# Fitting a minibinder to a tRNA methyltransferase

A binder for this site on tRNA (pseudouridine(54)-N(1))-methyltransferase from Thermofilum has a mixed surface to satisfy. Greasy side chains sit among charged ones and beside loops with exposed backbone, so covering the hydrophobic parts risks burying polar groups without partners. Every structure and binding verdict here comes from computation, with nothing measured.

Target sequence: MEKRGVAGSQAVTASREYLVFLGGQPLGDKPLLARIITSAFFLSHDIRRDVALRLIYPESRIRISLLGARLRHIHVDEQSLSGVLRRIERAALSPPQRVLSPHPGVLVEPINRLIVSDACLLVDTRAPWLSRSHVDCNYSCFVISAGSSPENASSMRRVRVTAFPKPVDTILIVLNIELDRICS

Starting binder, 72 residues: MSVVDRYFKGDQGDPVGKYLAAVLRYSPKIAKKYEKEFEKAKDDKKKLIKLLKKVYEKEKNDDFADLIETLQ

Predicted complex (target, then binder):
Amino acid sequence: MEKRGVAGSQAVTASREYLVFLGGQPLGDKPLLARIITSAFFLSHDIRRDVALRLIYPESRIRISLLGARLRHIHVDEQSLSGVLRRIERAALSPPQRVLSPHPGVLVEPINRLIVSDACLLVDTRAPWLSRSHVDCNYSCFVISAGSSPENASSMRRVRVTAFPKPVDTILIVLNIELDRICS
Amino acid sequence: MSVVDRYFKGDQGDPVGKYLAAVLRYSPKIAKKYEKEFEKAKDDKKKLIKLLKKVYEKEKNDDFADLIETLQ
């Protein structure tokens, strides 16, 4: 129970959780979202089954979750991903009163709170470098502010992933590289 | 096929190759200017690092410094 308390109703055994805090309307920038998804999940001929990606839109009070363990029918080509993004957009434009699943492994849900767990590290280029001591290879959580921030951002532990500011999709690529190295 | 095309068309077995493709996508003038050199160096890590150092020195783009550090 306690080992799963962070993901309660979602019952996901992810070892890497990426929370991306975005601005504006859900799917207002589909090319960026496609890059975020490919950066978080894609391998040569498979996807990272142990990754959970959360796209958080505070202004719209919507969270979109992509759960690697449950994703199906997502191919590396952009046309397949475009179809999934269109279904997500339709679900997000008529914001639900409850959790919807427009695609296997994808959840669209209303959110009320913008406070993230103490287990999560905020990516910040002014912080100490990410090292082995920050990482639990059974579960690590990283927050990336890409147009908005969690309510508790000022109290979060912080790590540097790159020396210079980067777009969120690049930060996700680097995180996966570094976690692969640490947890190999 | 360029390194950017490789990433865009979904050949994603090499996370370091994805990082290079991401940097070039966000630096399109540099990607175009050095396209032939990148194509010649894509299969040789030593040539690629040498090229990236040359591009960083000439273009002063800090993203290439981060990329070089990660590749090593």
């Amino acid at each position: 129970m306690e080992k799963r308390g962070v993901a309660g109703s979602q019952a996901v055994t992810a070892s890497r959780e990426y929370l991306v805090f975005l601005g504006g309307q859900p799917l207002g920038d589909k090319p960026l979202l496609a890059r975020i998804i490919t950066s978080a999940f894609f391998l040569s001929h498979d996807i990272r089954r142990d990754v959970a990606l959360r796209l958080i839109y505070p202004e719209s009070r919507i969270r979109i979750s992509l759960l690697g363990a449950r994703l199906r029918h997502i191919h590396v080509d952009e046309q397949s991903l475009s179809g999934v993004l269109r279904r997500i957009e339709r679900a997000a434009l008529s914001p639900p009163q409850r959790v919807l699943s427009p695609h296997p492994g994808v959840l669209v849900e209303p959110i009320n709170r913008l406070i993230v767990s103490d287990a999560c590290l905020l990516v910040d280029t002014r912080a100490p470098w990410l090292s082995r001591s920050h990482v639990d290879c059974n579960y690590s959580c990283f927050v990336i502010s890409a147009g908005s921030s969690p309510e508790n951002a000022s109290s979060m532990r912080r790590v540097r992933v790159t020396a210079f500011p980067k777009p969120v999709d690049t930060i996700l690529i680097v995180l996966n590289i570094e976690l692969d190295r640490i947890c190999s | 096929m360029s390194v950017v095309d490789r990433y865009f068309k979904g050949d994603q077995g090499d996370p370091v190759g994805k990082y290079l493709a991401a940097v070039l996508r966000y630096s399109p003038k540099i990607a175009k200017k050095y396209e032939k050199e990148f194509e010649k160096a894509k299969d040789d890590k030593k040539k690629l690092i040498k090229l990236l150092k040359k591009v960083y020195e000439k273009e002063k783009n800090d993203d290439f410094a981060d990329l070089i550090e990660t590749l090593q």

At the outset, the binder's helix 2 lays Tyr19 across the target's Thr170, Ile173, Val174 and Ile177, while helix 5 brings Asp63 and Asp66 to the target's Lys166. Each design modifies the current lead, initially this starting binder, and is compared with it.

## Design 1: D11E and K18Q

This pair is predicted to strengthen binding and becomes the current lead. Loop residue 11 grazes the target's Ser44 either way. In helix 2, Gln18 keeps the lysine's contact with the target's Ile173 but loses its contact and backbone hydrogen bond with Phe42. A neutral amide may be easier to bury here, though the contacts do not explain the gain.

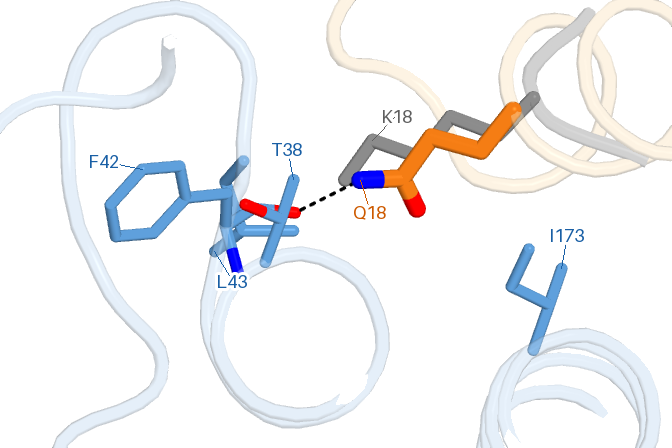
K18Q near the target's Phe42 and Ile173, with the old side chain gray, the new one orange and target residues blue. In every panel, a dashed line is a polar contact in that particular model; the description keeps to bonds found in a majority of the models.

## Design 2: G13D, Y19A and T70Y

Predicted binding is far weaker, and no reliable placement emerges. Alanine cannot cover the hydrophobic patch as Tyr19 does, a plausible cause. However, the design also charges a loop position near the target's Ser44 and adds bulk where Thr70 meets the target's Ile177 and Arg181.

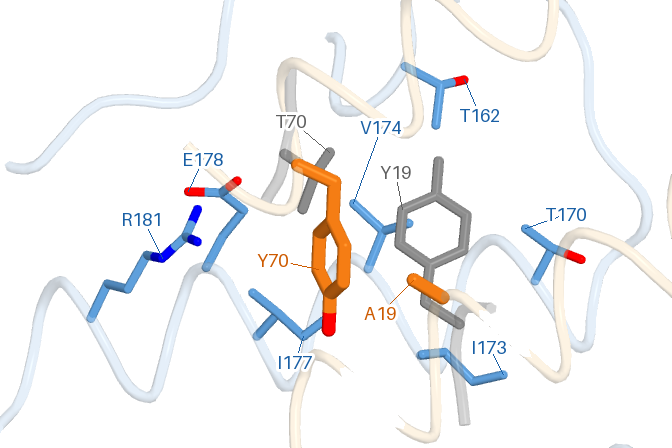
Y19A and T70Y overlaid on the earlier pose, by the target's Ile173, Ile177 and Arg181.

## Design 3: Y19I, D66I and T70D

The modelled interface deteriorates sharply, leaving the binder's position uncertain. Ile19 is hydrophobic but lacks the ring's reach. Ile66 cannot reproduce the aspartate's salt bridge to the target's Lys166 or its hydrogen bonds to the Ala163 and Phe164 backbone. Asp70 brings charge toward the target's Ile177. Any of these could contribute.

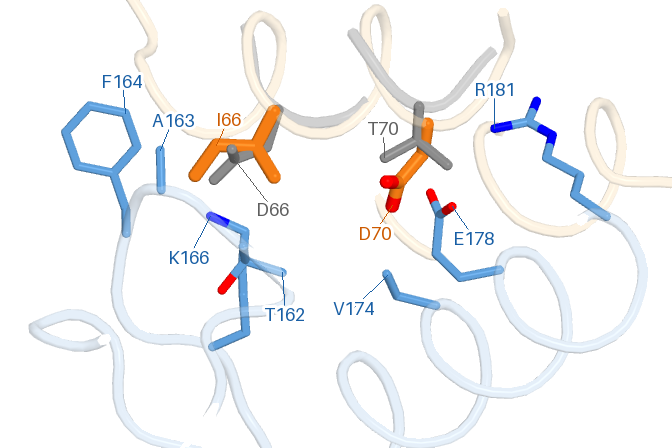
D66I and T70D on the earlier pose, near the target's Phe164, Lys166 and Arg181.

## Design 4: D63Q and L71A

This is a much poorer predicted binder, with no dependable docking. Gln63 removes a charge that pairs with the target's Lys166. Leu71 only brushes the target's Arg181, but shrinking it might also unsettle helix 5.

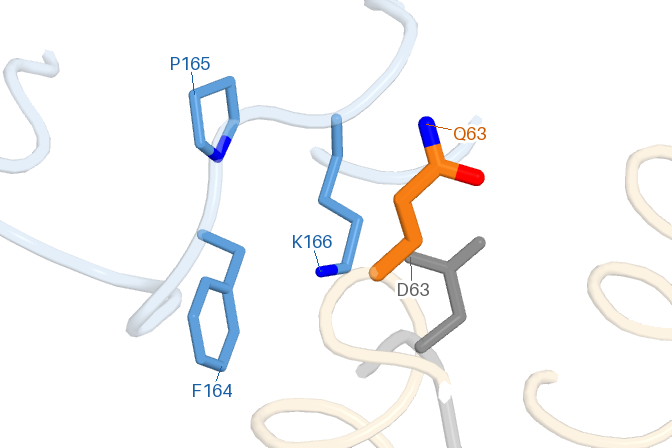
D63Q superimposed on the earlier pose beside the target's Lys166.

## Design 5: K9Y and D62N

The modelled interface improves, and both substitutions carry forward. Residue 9, in helix 1, has no consistent target contact before or after. Asn62 rests against the target's Phe164 just as the aspartate does. An uncharged neighbour may suit that ring better, but the contacts leave the cause open.

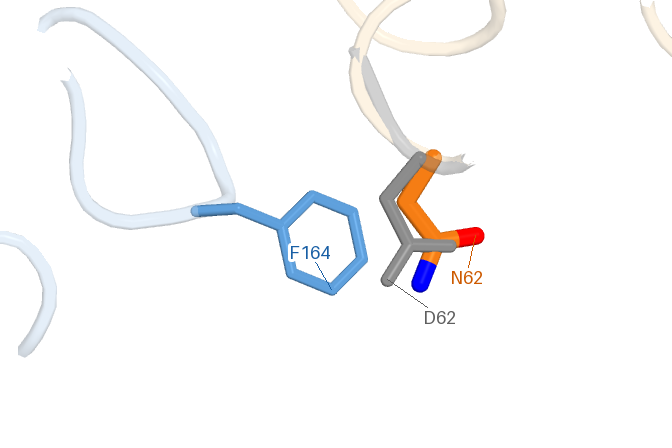
D62N beside the target's Phe164.

## Design 6: G13I, R25Y and T70Q

Together these are predicted to diminish binding, so the current lead stays. Tyr25 replaces a like-charge encounter with the target's Arg35 with a hydrogen bond, but forfeits the arginine's salt bridge to Asp169. Gln70 trades a backbone hydrogen bond with the target's Arg181 for a bond to Glu178, and Ile13 grazes less of the target's loop. The new bonds apparently fail to repay the losses.

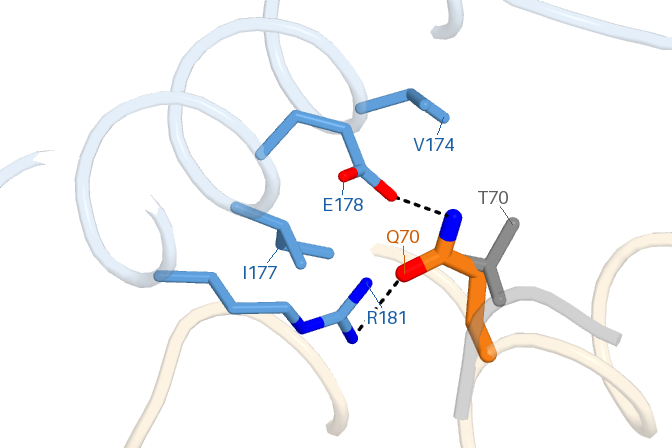
T70Q among the target's Ile177, Glu178 and Arg181.

## Design 7: D63N and D66S

Predicted binding falls steeply, and the model cannot settle on an arrangement. Both replacements can still form hydrogen bonds, but neither can make a salt bridge with the target's Lys166. Polarity alone seems insufficient here.

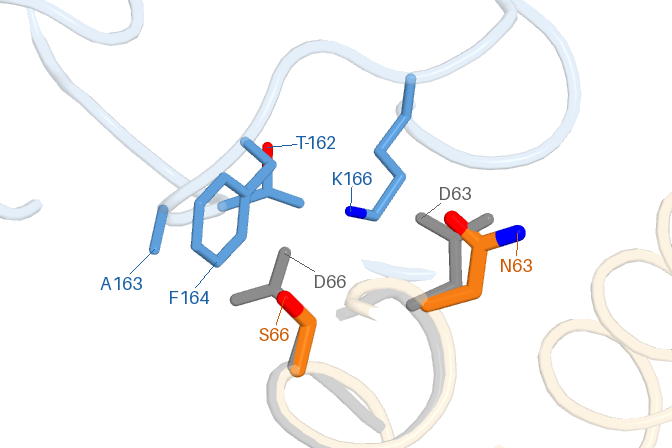
D66S and D63N laid over the earlier pose, near the target's Ala163, Phe164 and Lys166.

## Design 8: Y19T

This lone substitution is predicted to weaken binding greatly, with no trustworthy complex resulting. Tyr19 spans the target's Thr170, Ile173, Val174 and Ile177, and short, branched threonine probably leaves much of that surface uncovered. Because nothing else changes, the loss belongs to position 19.

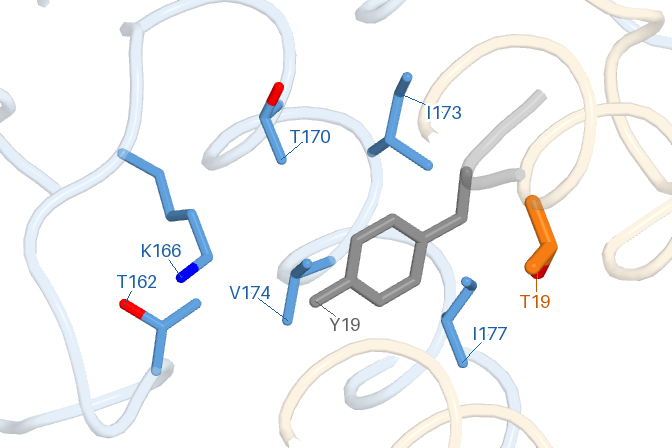
Y19T on the earlier pose, facing the target's Thr170, Ile173, Val174 and Ile177.

## Design 9: Y19S and D66M

The result is a far poorer predicted binder that finds no convincing placement. Ser19 again strips away the ring, which could be enough by itself. Methionine offers no carboxylate for the target's Lys166 or the nearby backbone, though its separate cost is unknown.

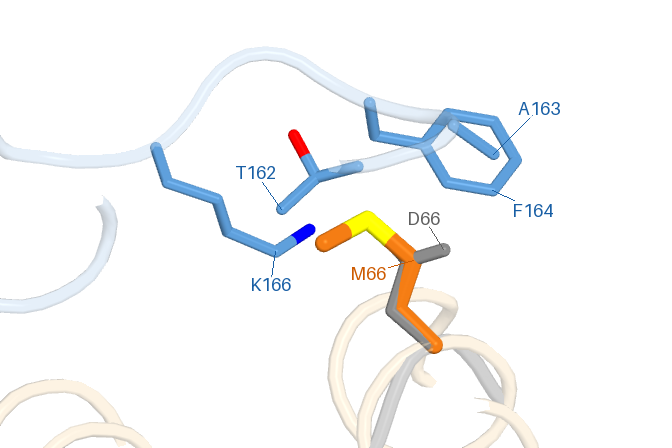
D66M mapped onto the earlier pose, by the target's Ala163, Phe164 and Lys166.

## Design 10: V16D

V16D is predicted to boost binding and joins the current lead. In helix 2, valine merely skims the target's Ile177, whereas aspartate forms a salt bridge with Arg181. That charge pairing is the likely benefit. The binder's Tyr9 and Ala22 also gain contact with the target's Phe42 and Thr170, respectively.

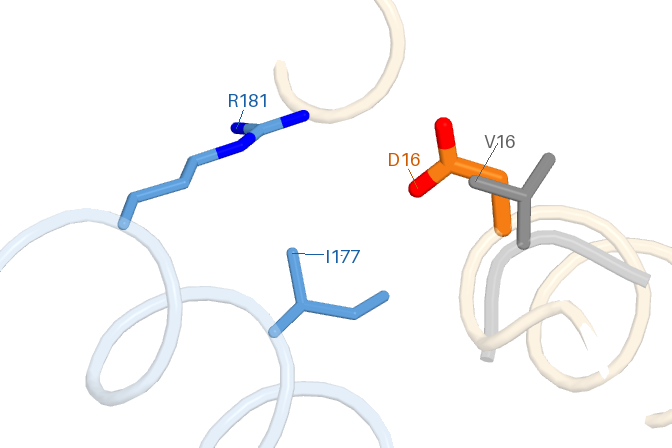
V16D near the target's Ile177 and Arg181.

## Design 11: P15A, K40A and E69R

Predicted binding is stronger, and all three are kept. Ala15 preserves the proline's contact with the target's Ile177, while residue 40 in helix 3 remains off the interface. Arg69 newly leans on the target's Trp129, although the binder's Ala22 loosens from Thr170. Arginine often sits well against aromatic rings, which may explain the gain, but it is not tested alone.

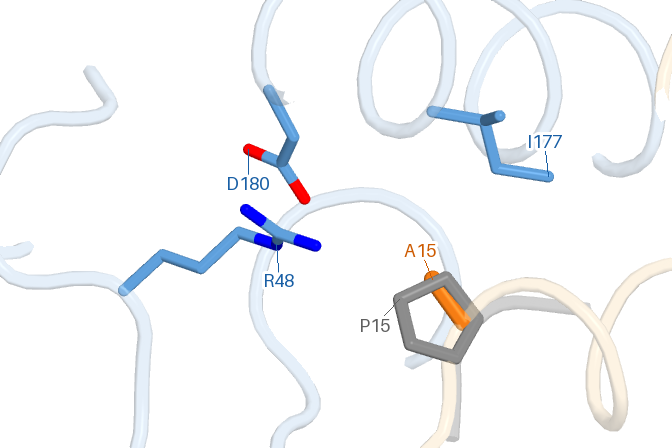
P15A with the target's Arg48, Ile177 and Asp180.

## Design 12: A22S, D66W and R69V

These substitutions are predicted to diminish binding severely, and the docking becomes unreliable. Trp66 puts a bulky ring where aspartate bonds to the target's backbone and Lys166. Val69 is probably too short to reach the target's Trp129, and Ser22 adds polarity near the target's Ile173.

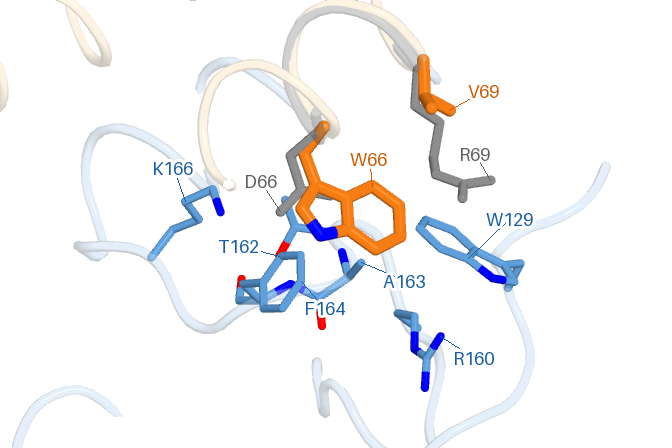
D66W and R69V overlaid on the earlier pose, near the target's Trp129, Phe164 and Lys166.

## Design 13: Q12H, G13A and G17L

This better predicted binder becomes the current lead. His12 and Leu17 make no lasting target contact, and Ala13 only skims the target's Leu43 and Ser44. Elsewhere, the binder's Phe8 takes over from Tyr19 against the target's Ile173, and Glu11 gains a backbone hydrogen bond to the target's Ser44. Replacing flexible glycines may steady the loop and helix 2, an indirect benefit.

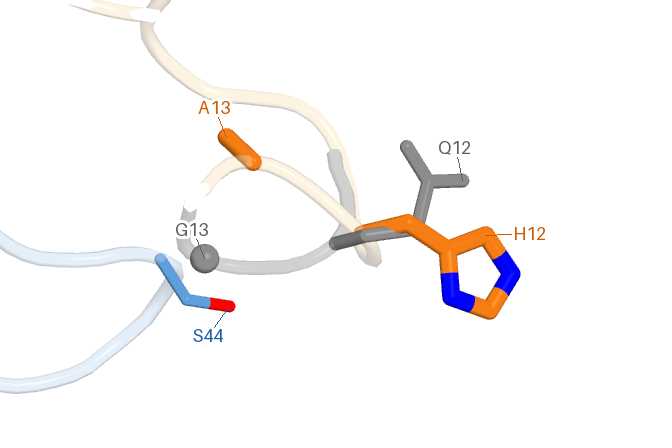
G13A and Q12H near the target's Ser44.

## Design 14: E11W, D16Q and Y26F

The modelled interface deteriorates markedly. Phe26 still touches the target's Pro167, but without a hydroxyl it loses the hydrogen bonds to Arg35 and Asp169. Gln16 gives up the salt bridge to the target's Arg181, and Trp11 the backbone bond to Ser44. The binder's Phe8 also cedes Ile173 to Tyr19. The polar losses probably add up.

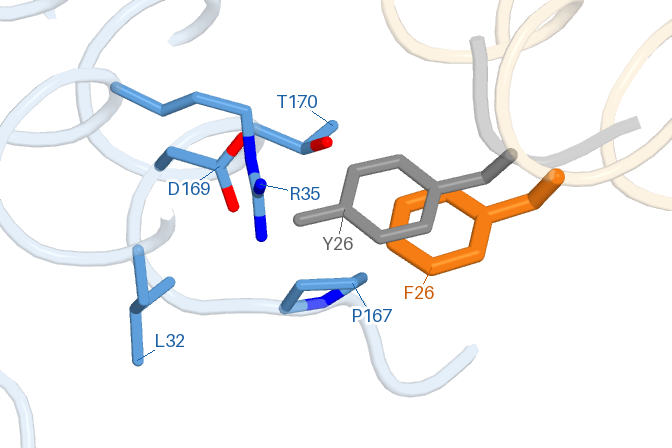
Y26F beside the target's Arg35, Pro167 and Asp169.

## Design 15: F8D, A13I and D63E

Predicted binding is much weaker, and the binder shifts. Glu63 retains the salt bridge to the target's Lys166, making it a less likely culprit. Asp8 abandons the ring's contacts with the target's Thr38 and Ile173, and Ile13 drifts clear of the target. The binder's Asp16 also loses its bridge to Arg181, and Tyr26 sits less closely against Asp169.

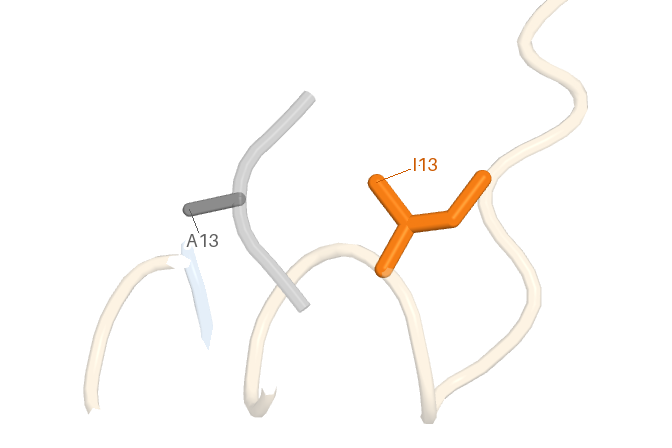
A13I with the old binder laid onto the new pose and no target residue close enough to draw.

## Design 16: Q18K and E57D

This pair is predicted to weaken binding substantially and is set aside. In the current lead, Gln18 now hydrogen-bonds to the backbone of the target's Phe42. Lysine loses that bond while keeping contact with Ile173, and the binder's Glu11 and Tyr19 pick up contacts with the target's His45 and Ile173. Residue 57, in helix 4, stays off the interface. The result fits a preference for glutamine, though neither swap at position 18 occurs alone.

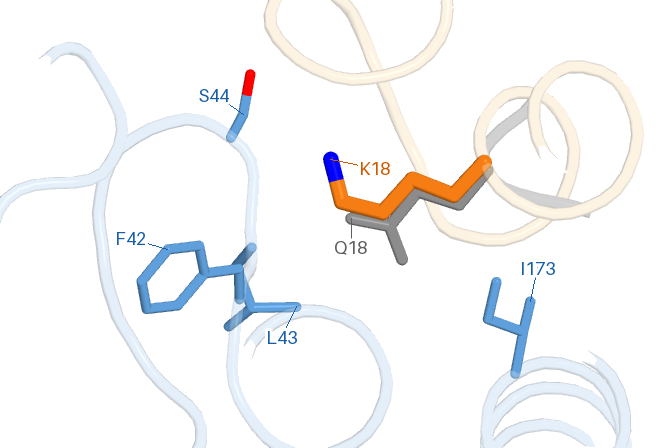
Q18K near the target's Phe42, Ser44 and Ile173.

## What this target wants

Design 13 is the overall best, a far better predicted binder than the start, with a confidently modelled interface. It carries K9Y, D11E, Q12H, G13A, P15A, V16D, G17L, K18Q, K40A, D62N and E69R.

Final sequence: MSVVDRYFYGEHADADLQYLAAVLRYSPKIAKKYEKEFEAAKDDKKKLIKLLKKVYEKEKNNDFADLIRTLQ

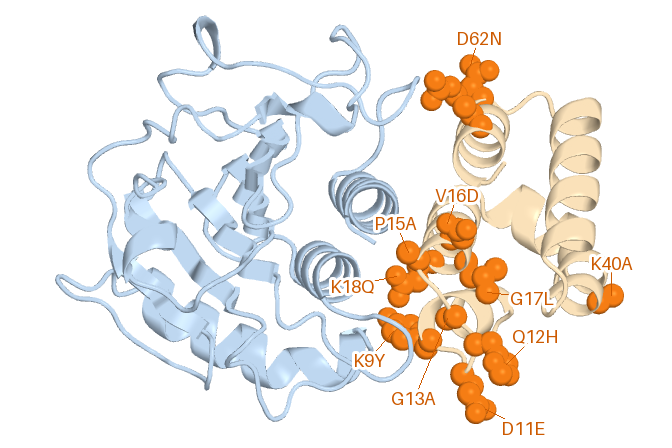
The final complex, with the target pale blue, the binder pale orange and side chains that differ from the start as orange spheres.

The predictions favor a broad aromatic side chain at binder position 19, over the target's Thr170, Val174 and Ile177, and an acid at 16 facing Arg181. Single substitutions support both.

Evidence from combined substitutions is less direct. It favors acids at 63 and 66 around the target's Lys166, with Asp66 also bonding to the backbone. Tyr26 supplies a hydroxyl for the target's Arg35 and Asp169, Gln18 an amide for the Phe42 backbone, Phe8 a ring for Ile173, and Arg69 a long side chain for Trp129.

The predictions argue against shrinking Tyr19, neutralizing those acids or stripping the hydroxyl from Tyr26. Designs with anything larger than alanine at 13, or without threonine at 70, also have weaker predicted binding, though always in company with other changes.